Changing a minibinder against Altered inheritance of mitochondria protein 19

Target, Altered inheritance of mitochondria protein 19: MTTENTTQAVLDKLACSPYPSWVVSAMCAFAMPLSLRRLPGVPSFIQTPSFAAIFGGAGYVTSCGDYENGAGIATAWSITYLVLNVNKALRSKRPIPILMLTTVAGNGFIYGQKYFREYFA

Starting binder: NELAELLEELIEAAEEKLKKNKGKMSPKKILAAKTIILGLKTILKVVKNGDPEDEEVEELIVEAAYFTVVEPNQ

The predicted pose of the binder on its target:
Amino acid sequence: MTTENTTQAVLDKLACSPYPSWVVSAMCAFAMPLSLRRLPGVPSFIQTPSFAAIFGGAGYVTSCGDYENGAGIATAWSITYLVLNVNKALRSKRPIPILMLTTVAGNGFIYGQKYFREYFA
Amino acid sequence: NELAELLEELIEAAEEKLKKNKGKMSPKKILAAKTIILGLKTILKVVKNGDPEDEEVEELIVEAAYFTVVEPNQ
């Protein structure tokens, strides 16, 4: 029980910070050159800067103290990224697209668990 | 197509909530609601078309990025 509460407290603390969203934003920004080189499984050059802007903006909203709206943006677009790119990333069988997919999934989990608990609590 | 029906219901519920509360919402809340709705519509488009790189899907993504960049500058 206590260990689970400690884990939950860390997750809630991360969900109130902009850093997971900004990590994803930076990842998408670094993925732009890879997308330009047409690596298999990396999102298109239109998608990568768009996701970087979305996650950067979500982090900005969170940094302004609006944790609910920032978490909502981050959650929705983490799910969208996964839907758009899960098939391409998994079929590529390359570590970079799969790592990007996993990072976005973790980001969505962090913000989604807090967002949905507060929405239904 | 069960997933498509679920997404349409979620989009309708989110749009209804936005319309009901729009007059009382701060610009950041309106931004978040519009961005979430665009994400749901993007997923719906992919589900119906099966092509995540379709022009309409990418237009929705770019629109969401535009809203996110423009609105946080306030």
């Amino acid at each position: 029980m206590t260990t689970e509460n400690t884990t939950q407290a860390v997750l809630d603390k991360l969900a109130c910070s902009p850093y997971p969203s900004w990590v994803v934003s930076a990842m998408c920004a670094f993925a732009m050159p890879l997308s330009l080189r047409r690596l298999p499984g990396v999102p298109s050059f239109i998608q990568t800067p768009s996701f970087a802007a979305i996650f950067g903006g979500a982090g900005y909203v969170t940094s302004c103290g609006d944790y609910e709206n920032g978490a909502g943006i981050a959650t929705a677009w983490s799910i969208t990224y996964l839907v758009l790119n899960v098939n391409k990333a998994l079929r590529s069988k390359r570590p970079i697209p799969i790592l990007m997919l996993t990072t976005v999934a973790g980001n969505g989990f962090i913000y989604g668990q807090k967002y949905f608990r507060e929405y239904f609590a | 197509n069960e997933l498509a029906e679920l997404l349409e219901e979620l989009i309708e519920a989110a749009e209804e909530k936005l319309k009901k509360n729009k007059g009382k919402m701060s610009p950041k809340k309106i931004l978040a609601a519009k961005t979430i709705i665009l994400g749901l519509k993007t997923i719906l488009k992919v589900v119906k078309n099966g092509d995540p790189e379709d022009e309409e899907v990418e237009e929705l993504i770019v629109e969401a990025a535009y809203f996110t960049v423009v609105e946080p500058n306030q």

All structures were computed rather than measured, as was each effect, which came from comparing predicted interfaces.

1. The first mutant made the change Pro72→Val in the starting binder, and the predicted effect was positive. In the binder's third helix, proline had rested against target Tyr60. Valine kept that contact and also reached target Gly57, perhaps because a branched side chain could use the room beside a glycine. Elsewhere, binder Glu58 gained a hydrogen bond to target Gln47, and binder Glu71 met target Val61. This mutant became the running best.

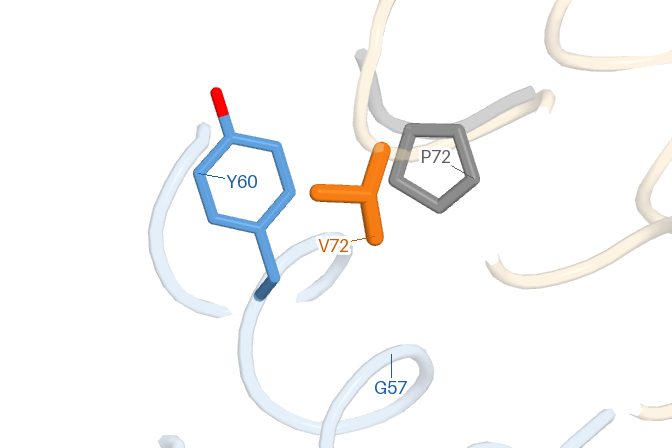
Pro72→Val beside target Gly57 and Tyr60, with the old side chain in gray, the new one in orange and target residues in blue. Only one of the repeated predictions is pictured each time, with dashes for its possible hydrogen bonds; only those that persist from model to model count as bonds in the text.

2. Gly39→Trp + Val72→Phe was expected to reduce affinity greatly. Gly39, in the binder's second helix, had made a backbone hydrogen bond to target Thr80, while Val72 had lain against target Gly57 and Tyr60. The mutant could not be placed reliably on the target, leaving no new contacts to read. Either aromatic ring may have been too large for its site, and neither was kept.

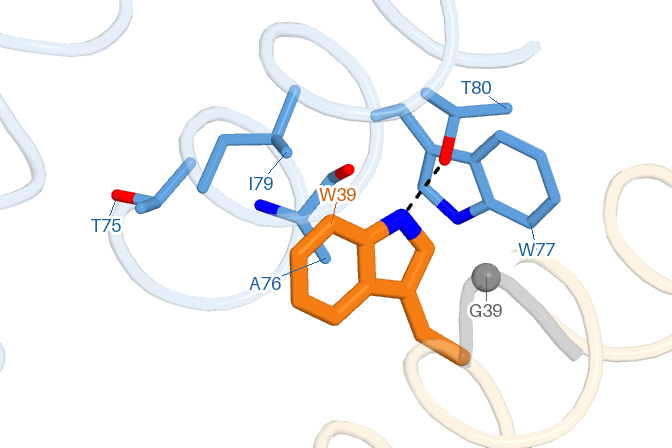
Gly39→Trp with target Ala76, Trp77 and Thr80 among the surrounding residues.

3. For Ile43→Ala + Thr68→Ala, the predicted effect was strongly positive. In the second helix, position 43 kept target Thr80 but gave up Val83. In the third, position 68 went from packing against target Ile54 and Gly57 to only grazing them. Meanwhile, the binder's first helix engaged, with Leu10 meeting target Phe116 and Tyr119, and Ala13 also meeting that tyrosine. Although some other contacts disappeared, smaller side chains may have let the helices settle more favorably. Both changes entered the running best.

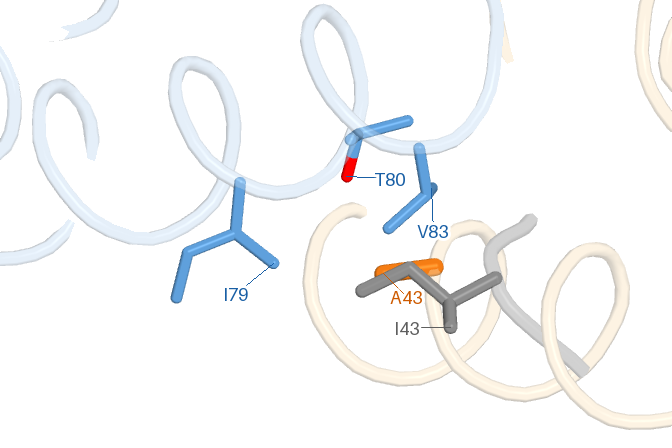
Ile43→Ala near target Ile79, Thr80 and Val83.

4. Leu40→Arg had a negative predicted effect. The second-helix leucine had packed against target Ala76, whereas arginine formed a hydrogen bond to target Tyr115. The first helix also lost its contacts with target Phe116 and Tyr119. A new polar bond apparently did not repay the lost nonpolar packing, so leucine stayed.

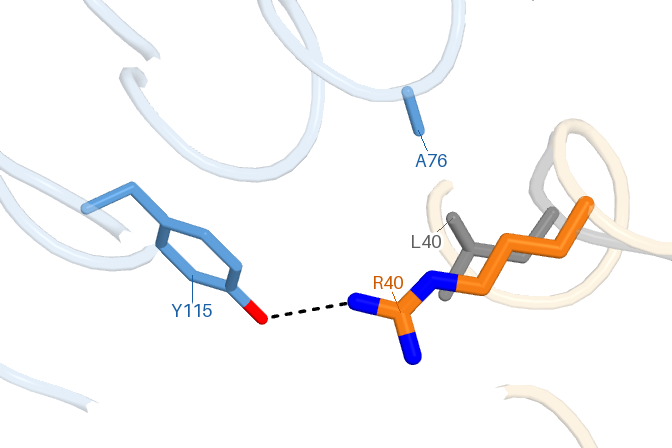
Leu40→Arg with target Ala76 and Tyr115.

5. The pair Gly39→Leu + Glu58→Gln was expected to reduce affinity. Leucine lay against target Ile73 and Trp77, and the backbone hydrogen bond at that position moved from target Thr80 to Trp77. Position 58, in the third helix, made only marginal contact before and after. The whole binder shifted, and its Lys29 lost a salt bridge to target Asp66. A side chain where glycine had allowed close approach could explain the shift, though the changes were not tested separately. Both were dropped.

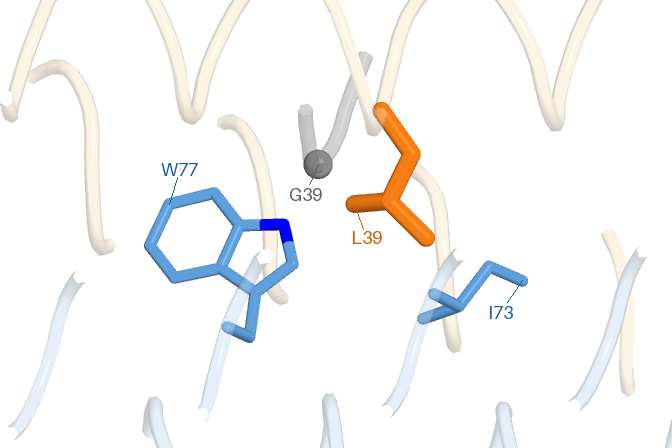
Gly39→Leu near target Ile73 and Trp77, with the old binder laid onto the new pose.

6. With Ile61→Ser, the predicted effect was negative. From the third helix, isoleucine had reached target Gln47, Trp77 and Leu84, but serine merely brushed target Ser50, Ile54 and Trp77. The polar links from binder Lys28 and Lys29 to target Tyr60 and Asp66 also vanished. A small hydroxyl side chain probably left this largely nonpolar site underfilled, and the running best kept isoleucine.

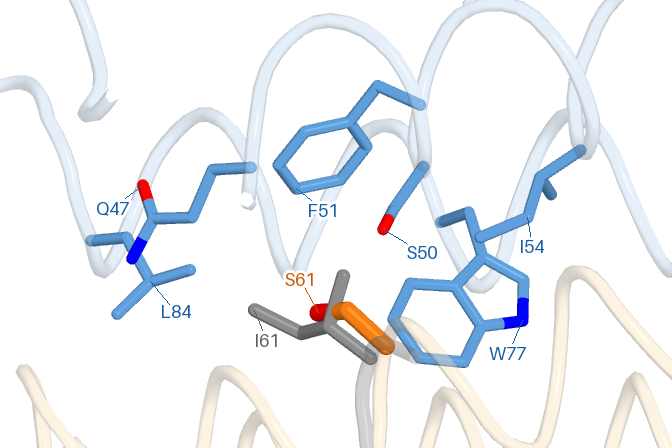
Ile61→Ser among target Gln47, Ser50, Ile54, Trp77 and Leu84.

7. Glu58→Met + Val72→Ser left predicted affinity about the same. Early in the third helix, methionine packed against target Ile46 and Gln47, which glutamate had only skimmed. At the far end, serine loosened valine's contact with target Tyr60, and a few contacts elsewhere were lost. Gains and losses may have cancelled, or neither change may have mattered much. Neither was carried forward.

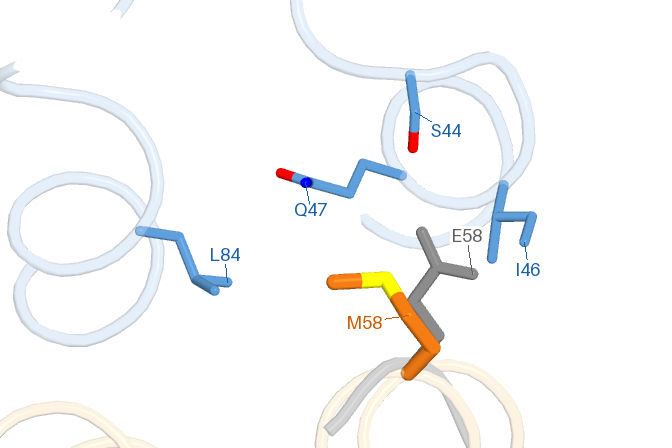
Glu58→Met beside target Ser44, Ile46, Gln47 and Leu84.

8. Two first-helix changes, Leu6→Phe + Ala13→Ser, were together expected to enhance affinity. Leu6 had made no steady contact, whereas phenylalanine reached target Phe116. Position 13 lay against target Tyr119 as either alanine or serine. The new meeting of aromatic rings offered the more visible explanation, but a contribution from serine could not be excluded. The pair joined the running best.

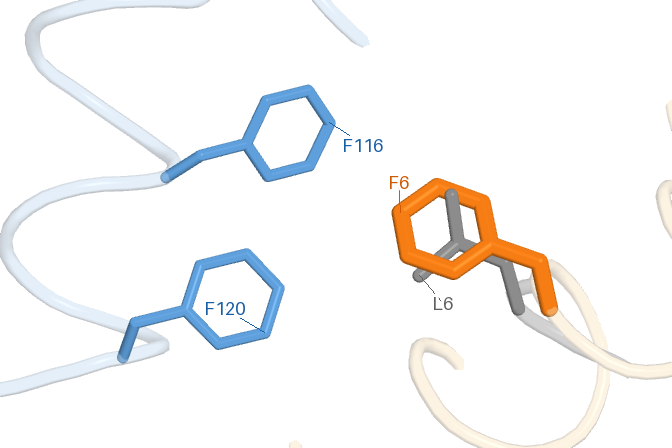
Leu6→Phe with target Phe116 and Phe120.

9. The predicted effect of Glu53→Gln + Ala68→His was strongly negative. Removing the charge from the binder's loop residue 53 broke its salt bridge with target Lys88. Histidine pressed against target Ile54, Gly57 and Ile73, at a site where alanine had made little contact, and binder Lys28 and Lys29 lost their polar links. Crowding, the missing charge or both could have been responsible. The running best stood.

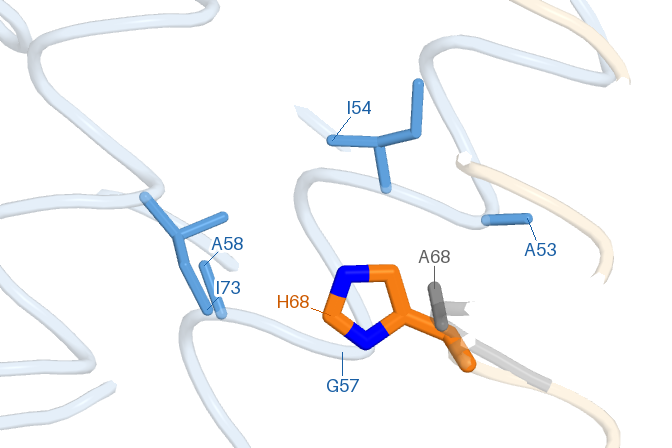
Ala68→His among target Ala53, Ile54, Gly57 and Ile73.

10. Ile61→Phe was expected to reduce affinity. Isoleucine had touched target Gln47 and Trp77; the ring kept both and added target Ser50, Phe51, Thr80 and Leu84, while binder Glu71 lost target Val61. These broader contacts did not explain the result. Since serine had also fared worse, the site seemed to prefer a medium-sized aliphatic side chain, and isoleucine was retained.

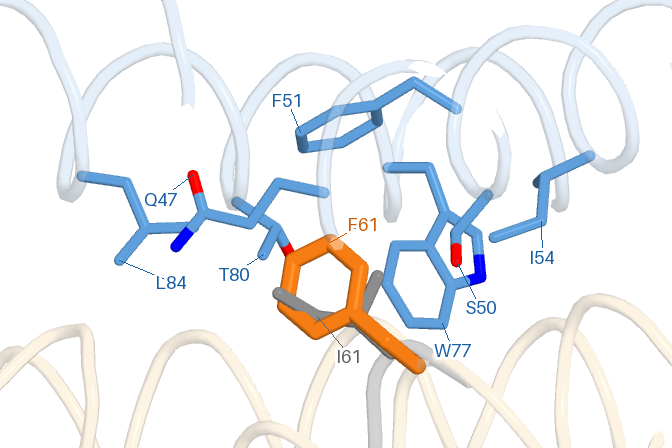
Ile61→Phe surrounded by target Gln47, Ser50, Phe51, Trp77, Thr80 and Leu84.

11. Pro52→Gln + Ala64→Leu had a large negative predicted effect. The loop proline had rested on target Leu84, and the third-helix alanine on target Ile54 and Trp77. No dependable arrangement of the complex emerged for this mutant. Leucine may have overfilled a narrow space, or the loop may have needed proline's rigidity. Both changes were set aside.

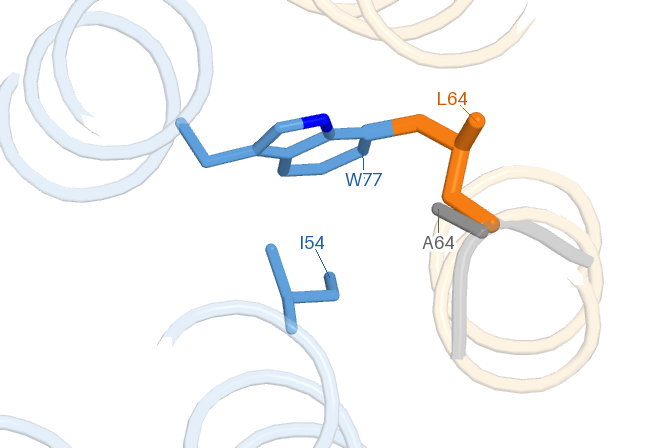
Ala64→Leu next to target Ile54 and Trp77.

12. For Phe6→Leu + Leu10→Asp, the predicted effect was negative. Returning position 6 to leucine removed its contact with target Phe116. Aspartate hardly reached target Phe116 and Tyr119, against which Leu10 had packed. A short, charged side chain is generally a poor partner for aromatic faces, but both changes thinned the same patch, so their shares were unknown. The running best kept Phe6 and Leu10.

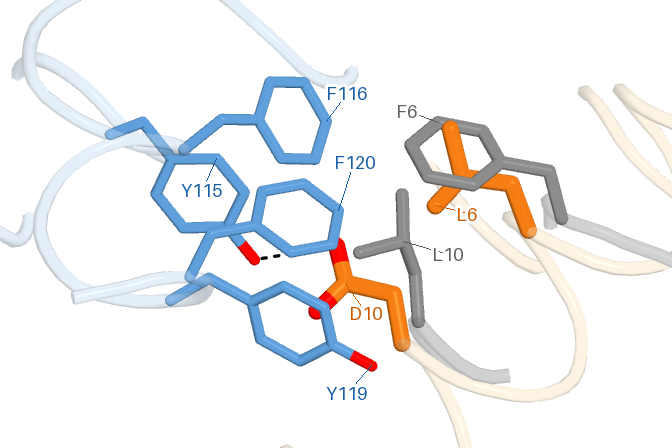
Phe6→Leu + Leu10→Asp facing target Tyr115, Phe116, Tyr119 and Phe120.

13. Leu38→Asn, in the second helix, was expected to reduce affinity. Both side chains lay against target Trp77, so the contacts alone gave no reason. Plausibly, leucine covered the indole ring better, while the amide paid a price for being shielded from water. Leucine remained in place.

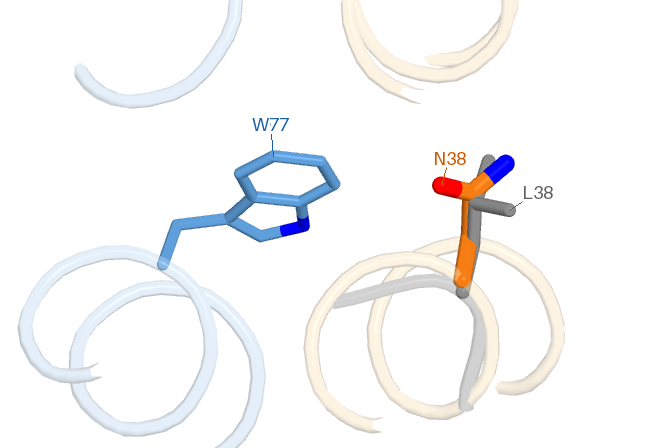
Leu38→Asn beside target Trp77.

14. The predicted effect of Ile36→Leu + Val72→Ile was roughly neutral. In the second helix, position 36 held on to target Gly72 and Ile73 while trading Asn69 for Tyr115. Binder position 72 kept target Tyr60 and added Gly57, but the salt bridge from binder Lys29 to target Asp66 was lost. These similar nonpolar side chains seemed to do much the same job as the old ones, and the running best was unchanged.

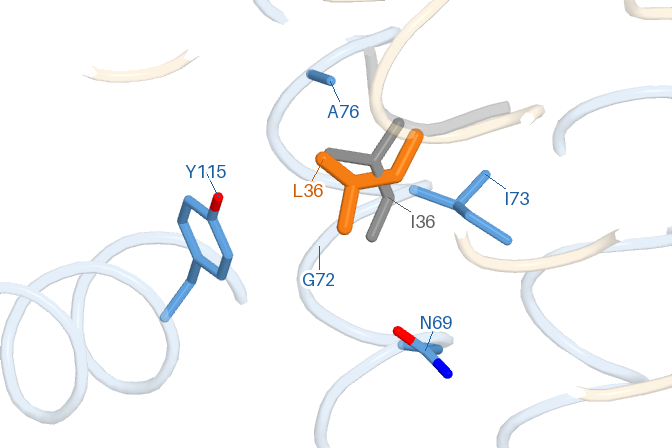
Ile36→Leu with target Asn69, Gly72, Ile73 and Tyr115.

15. Ala64→Met was expected to reduce affinity sharply. Alanine had fitted against target Ile54 and Trp77, whereas methionine kept only the tryptophan. Distant contacts suffered too, including binder Phe6 with target Phe116 and binder Leu10 with target Tyr119. The longer side chain probably disturbed how the binder sat, which also fitted the result for the earlier pair containing leucine here. Methionine was not kept.

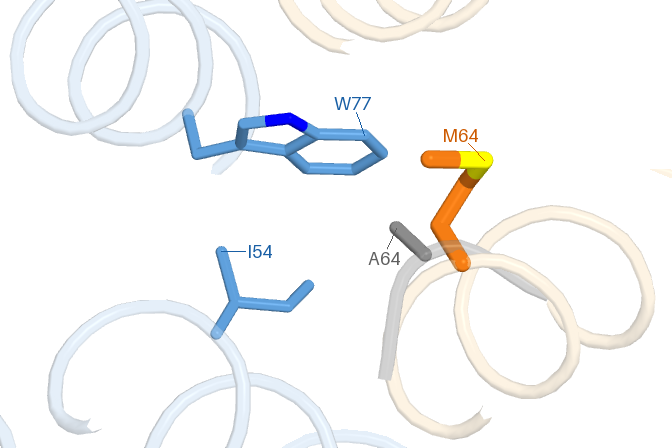
Ala64→Met near target Ile54 and Trp77.

16. With Ala14→Glu, the predicted effect was positive. This first-helix alanine had lacked any stable contact, but glutamate both packed against target Tyr115 and formed a hydrogen bond to it. Its length presumably bridged the gap, and a carboxylate is a good acceptor for a tyrosine hydroxyl. This mutant became the running best.

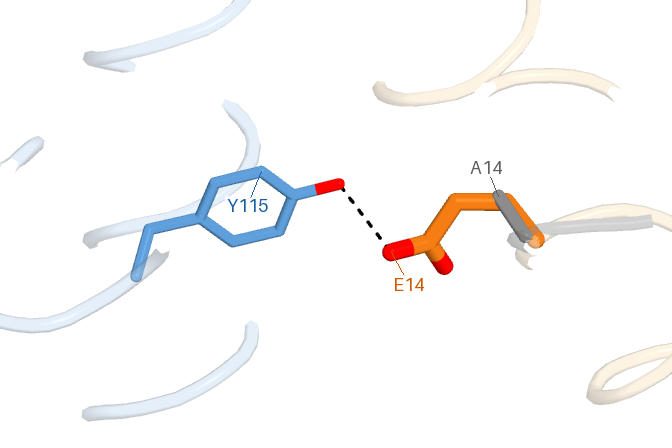
Ala14→Glu beside target Tyr115.

17. Ile36→Phe made little difference to predicted affinity. The ring preserved isoleucine's contacts with target Gly72 and Ile73 and added Ala76 and Tyr115. However, binder Ser13 lost target Tyr119, and the salt bridge between binder Lys29 and target Asp66 became a simple contact. The site appeared to accept extra bulk without profiting from it, so isoleucine stayed.

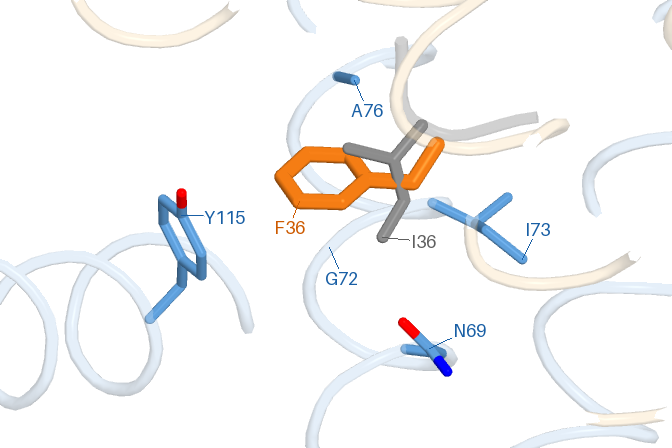
Ile36→Phe among target Gly72, Ile73, Ala76 and Tyr115.

18. Leu40→Phe + Ala64→Gly was expected to enhance affinity. Phenylalanine retained leucine's contact with target Ala76 and extended to Tyr115. Glycine only grazed target Ile54 and Trp77, where alanine had packed. Elsewhere, binder Glu58 gained target Ile46, while some contacts were lost, including binder Ile61 with target Trp77. Aromatic packing, relief of crowding at position 64 or both may have helped, and the two changes passed into the running best together.

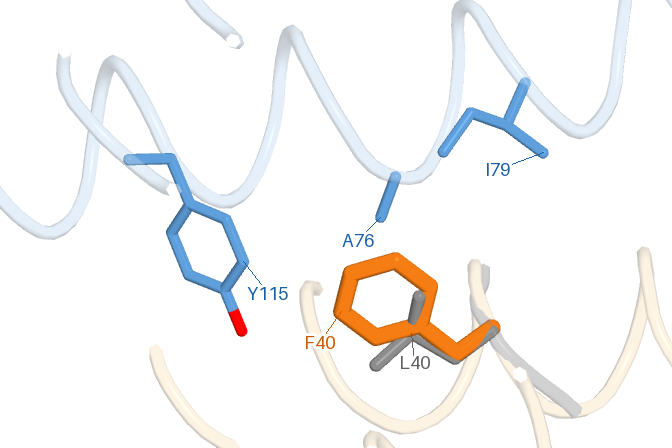
Leu40→Phe with target Ala76, Ile79 and Tyr115.

19. Phe40→Gln + Val46→Asn had essentially no predicted effect. Glutamine replaced the ring's packing against target Ala76 and Tyr115 with a hydrogen bond to that tyrosine. Further along the second helix, asparagine kept valine's contacts with target Val83 and Leu84. Binder Pro52 and Glu58 gained hydrogen bonds to target Gln47, and binder Glu53 gained a salt bridge to target Lys88, perhaps offsetting the lost packing. Neither change was adopted.

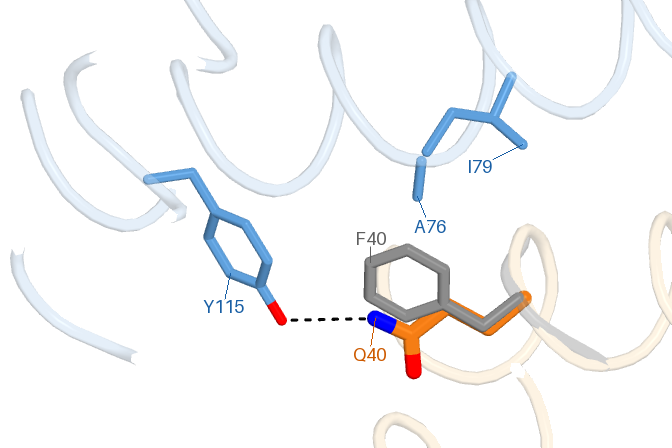
Phe40→Gln near target Ala76, Ile79 and Tyr115.

The best design overall was mutant 18, which carried Leu6→Phe + Ala13→Ser + Ala14→Glu + Leu40→Phe + Ile43→Ala + Ala64→Gly + Thr68→Ala + Pro72→Val. Its interface was predicted with confidence, and together these changes were expected to enhance affinity greatly over the start.

Final binder: NELAEFLEELIESEEEKLKKNKGKMSPKKILAAKTIILGFKTALKVVKNGDPEDEEVEELIVEGAYFAVVEVNQ

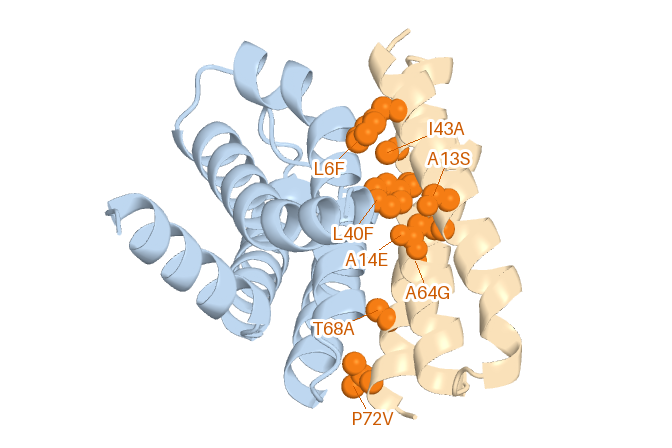
The whole final complex, with the target in pale blue, the binder in pale orange and side chains that differ from the start as orange spheres.

For this target, the predictions favored small binder residues where the helices approached most closely: glycine at 39, bonded through the backbone to target Thr80, alanine at 43 and 68, and glycine or alanine at 64. Around them, they favored medium-sized nonpolar side chains, with Leu38 on target Trp77, Ile61 on target Gln47 and Leu84, and Val72 on target Tyr60. The target's aromatic patch of Tyr115, Phe116, Tyr119 and Phe120 was best met by binder Phe6, Leu10 and Phe40, with Glu14 supplying a hydrogen bond. Several of these preferences came only from paired changes, and glutamine at 40 was tolerated in one pair. Binder position 36 accepted several nonpolar shapes.

The predictions argued against methionine at binder position 64, arginine at 40, asparagine at 38, and either serine or phenylalanine at 61. Less directly, paired changes warned against bulk at 39 and 68 and a charge at 10. Added size was favored mainly where it reached the target's aromatic rings, while the positions facing the closest approach were best kept small.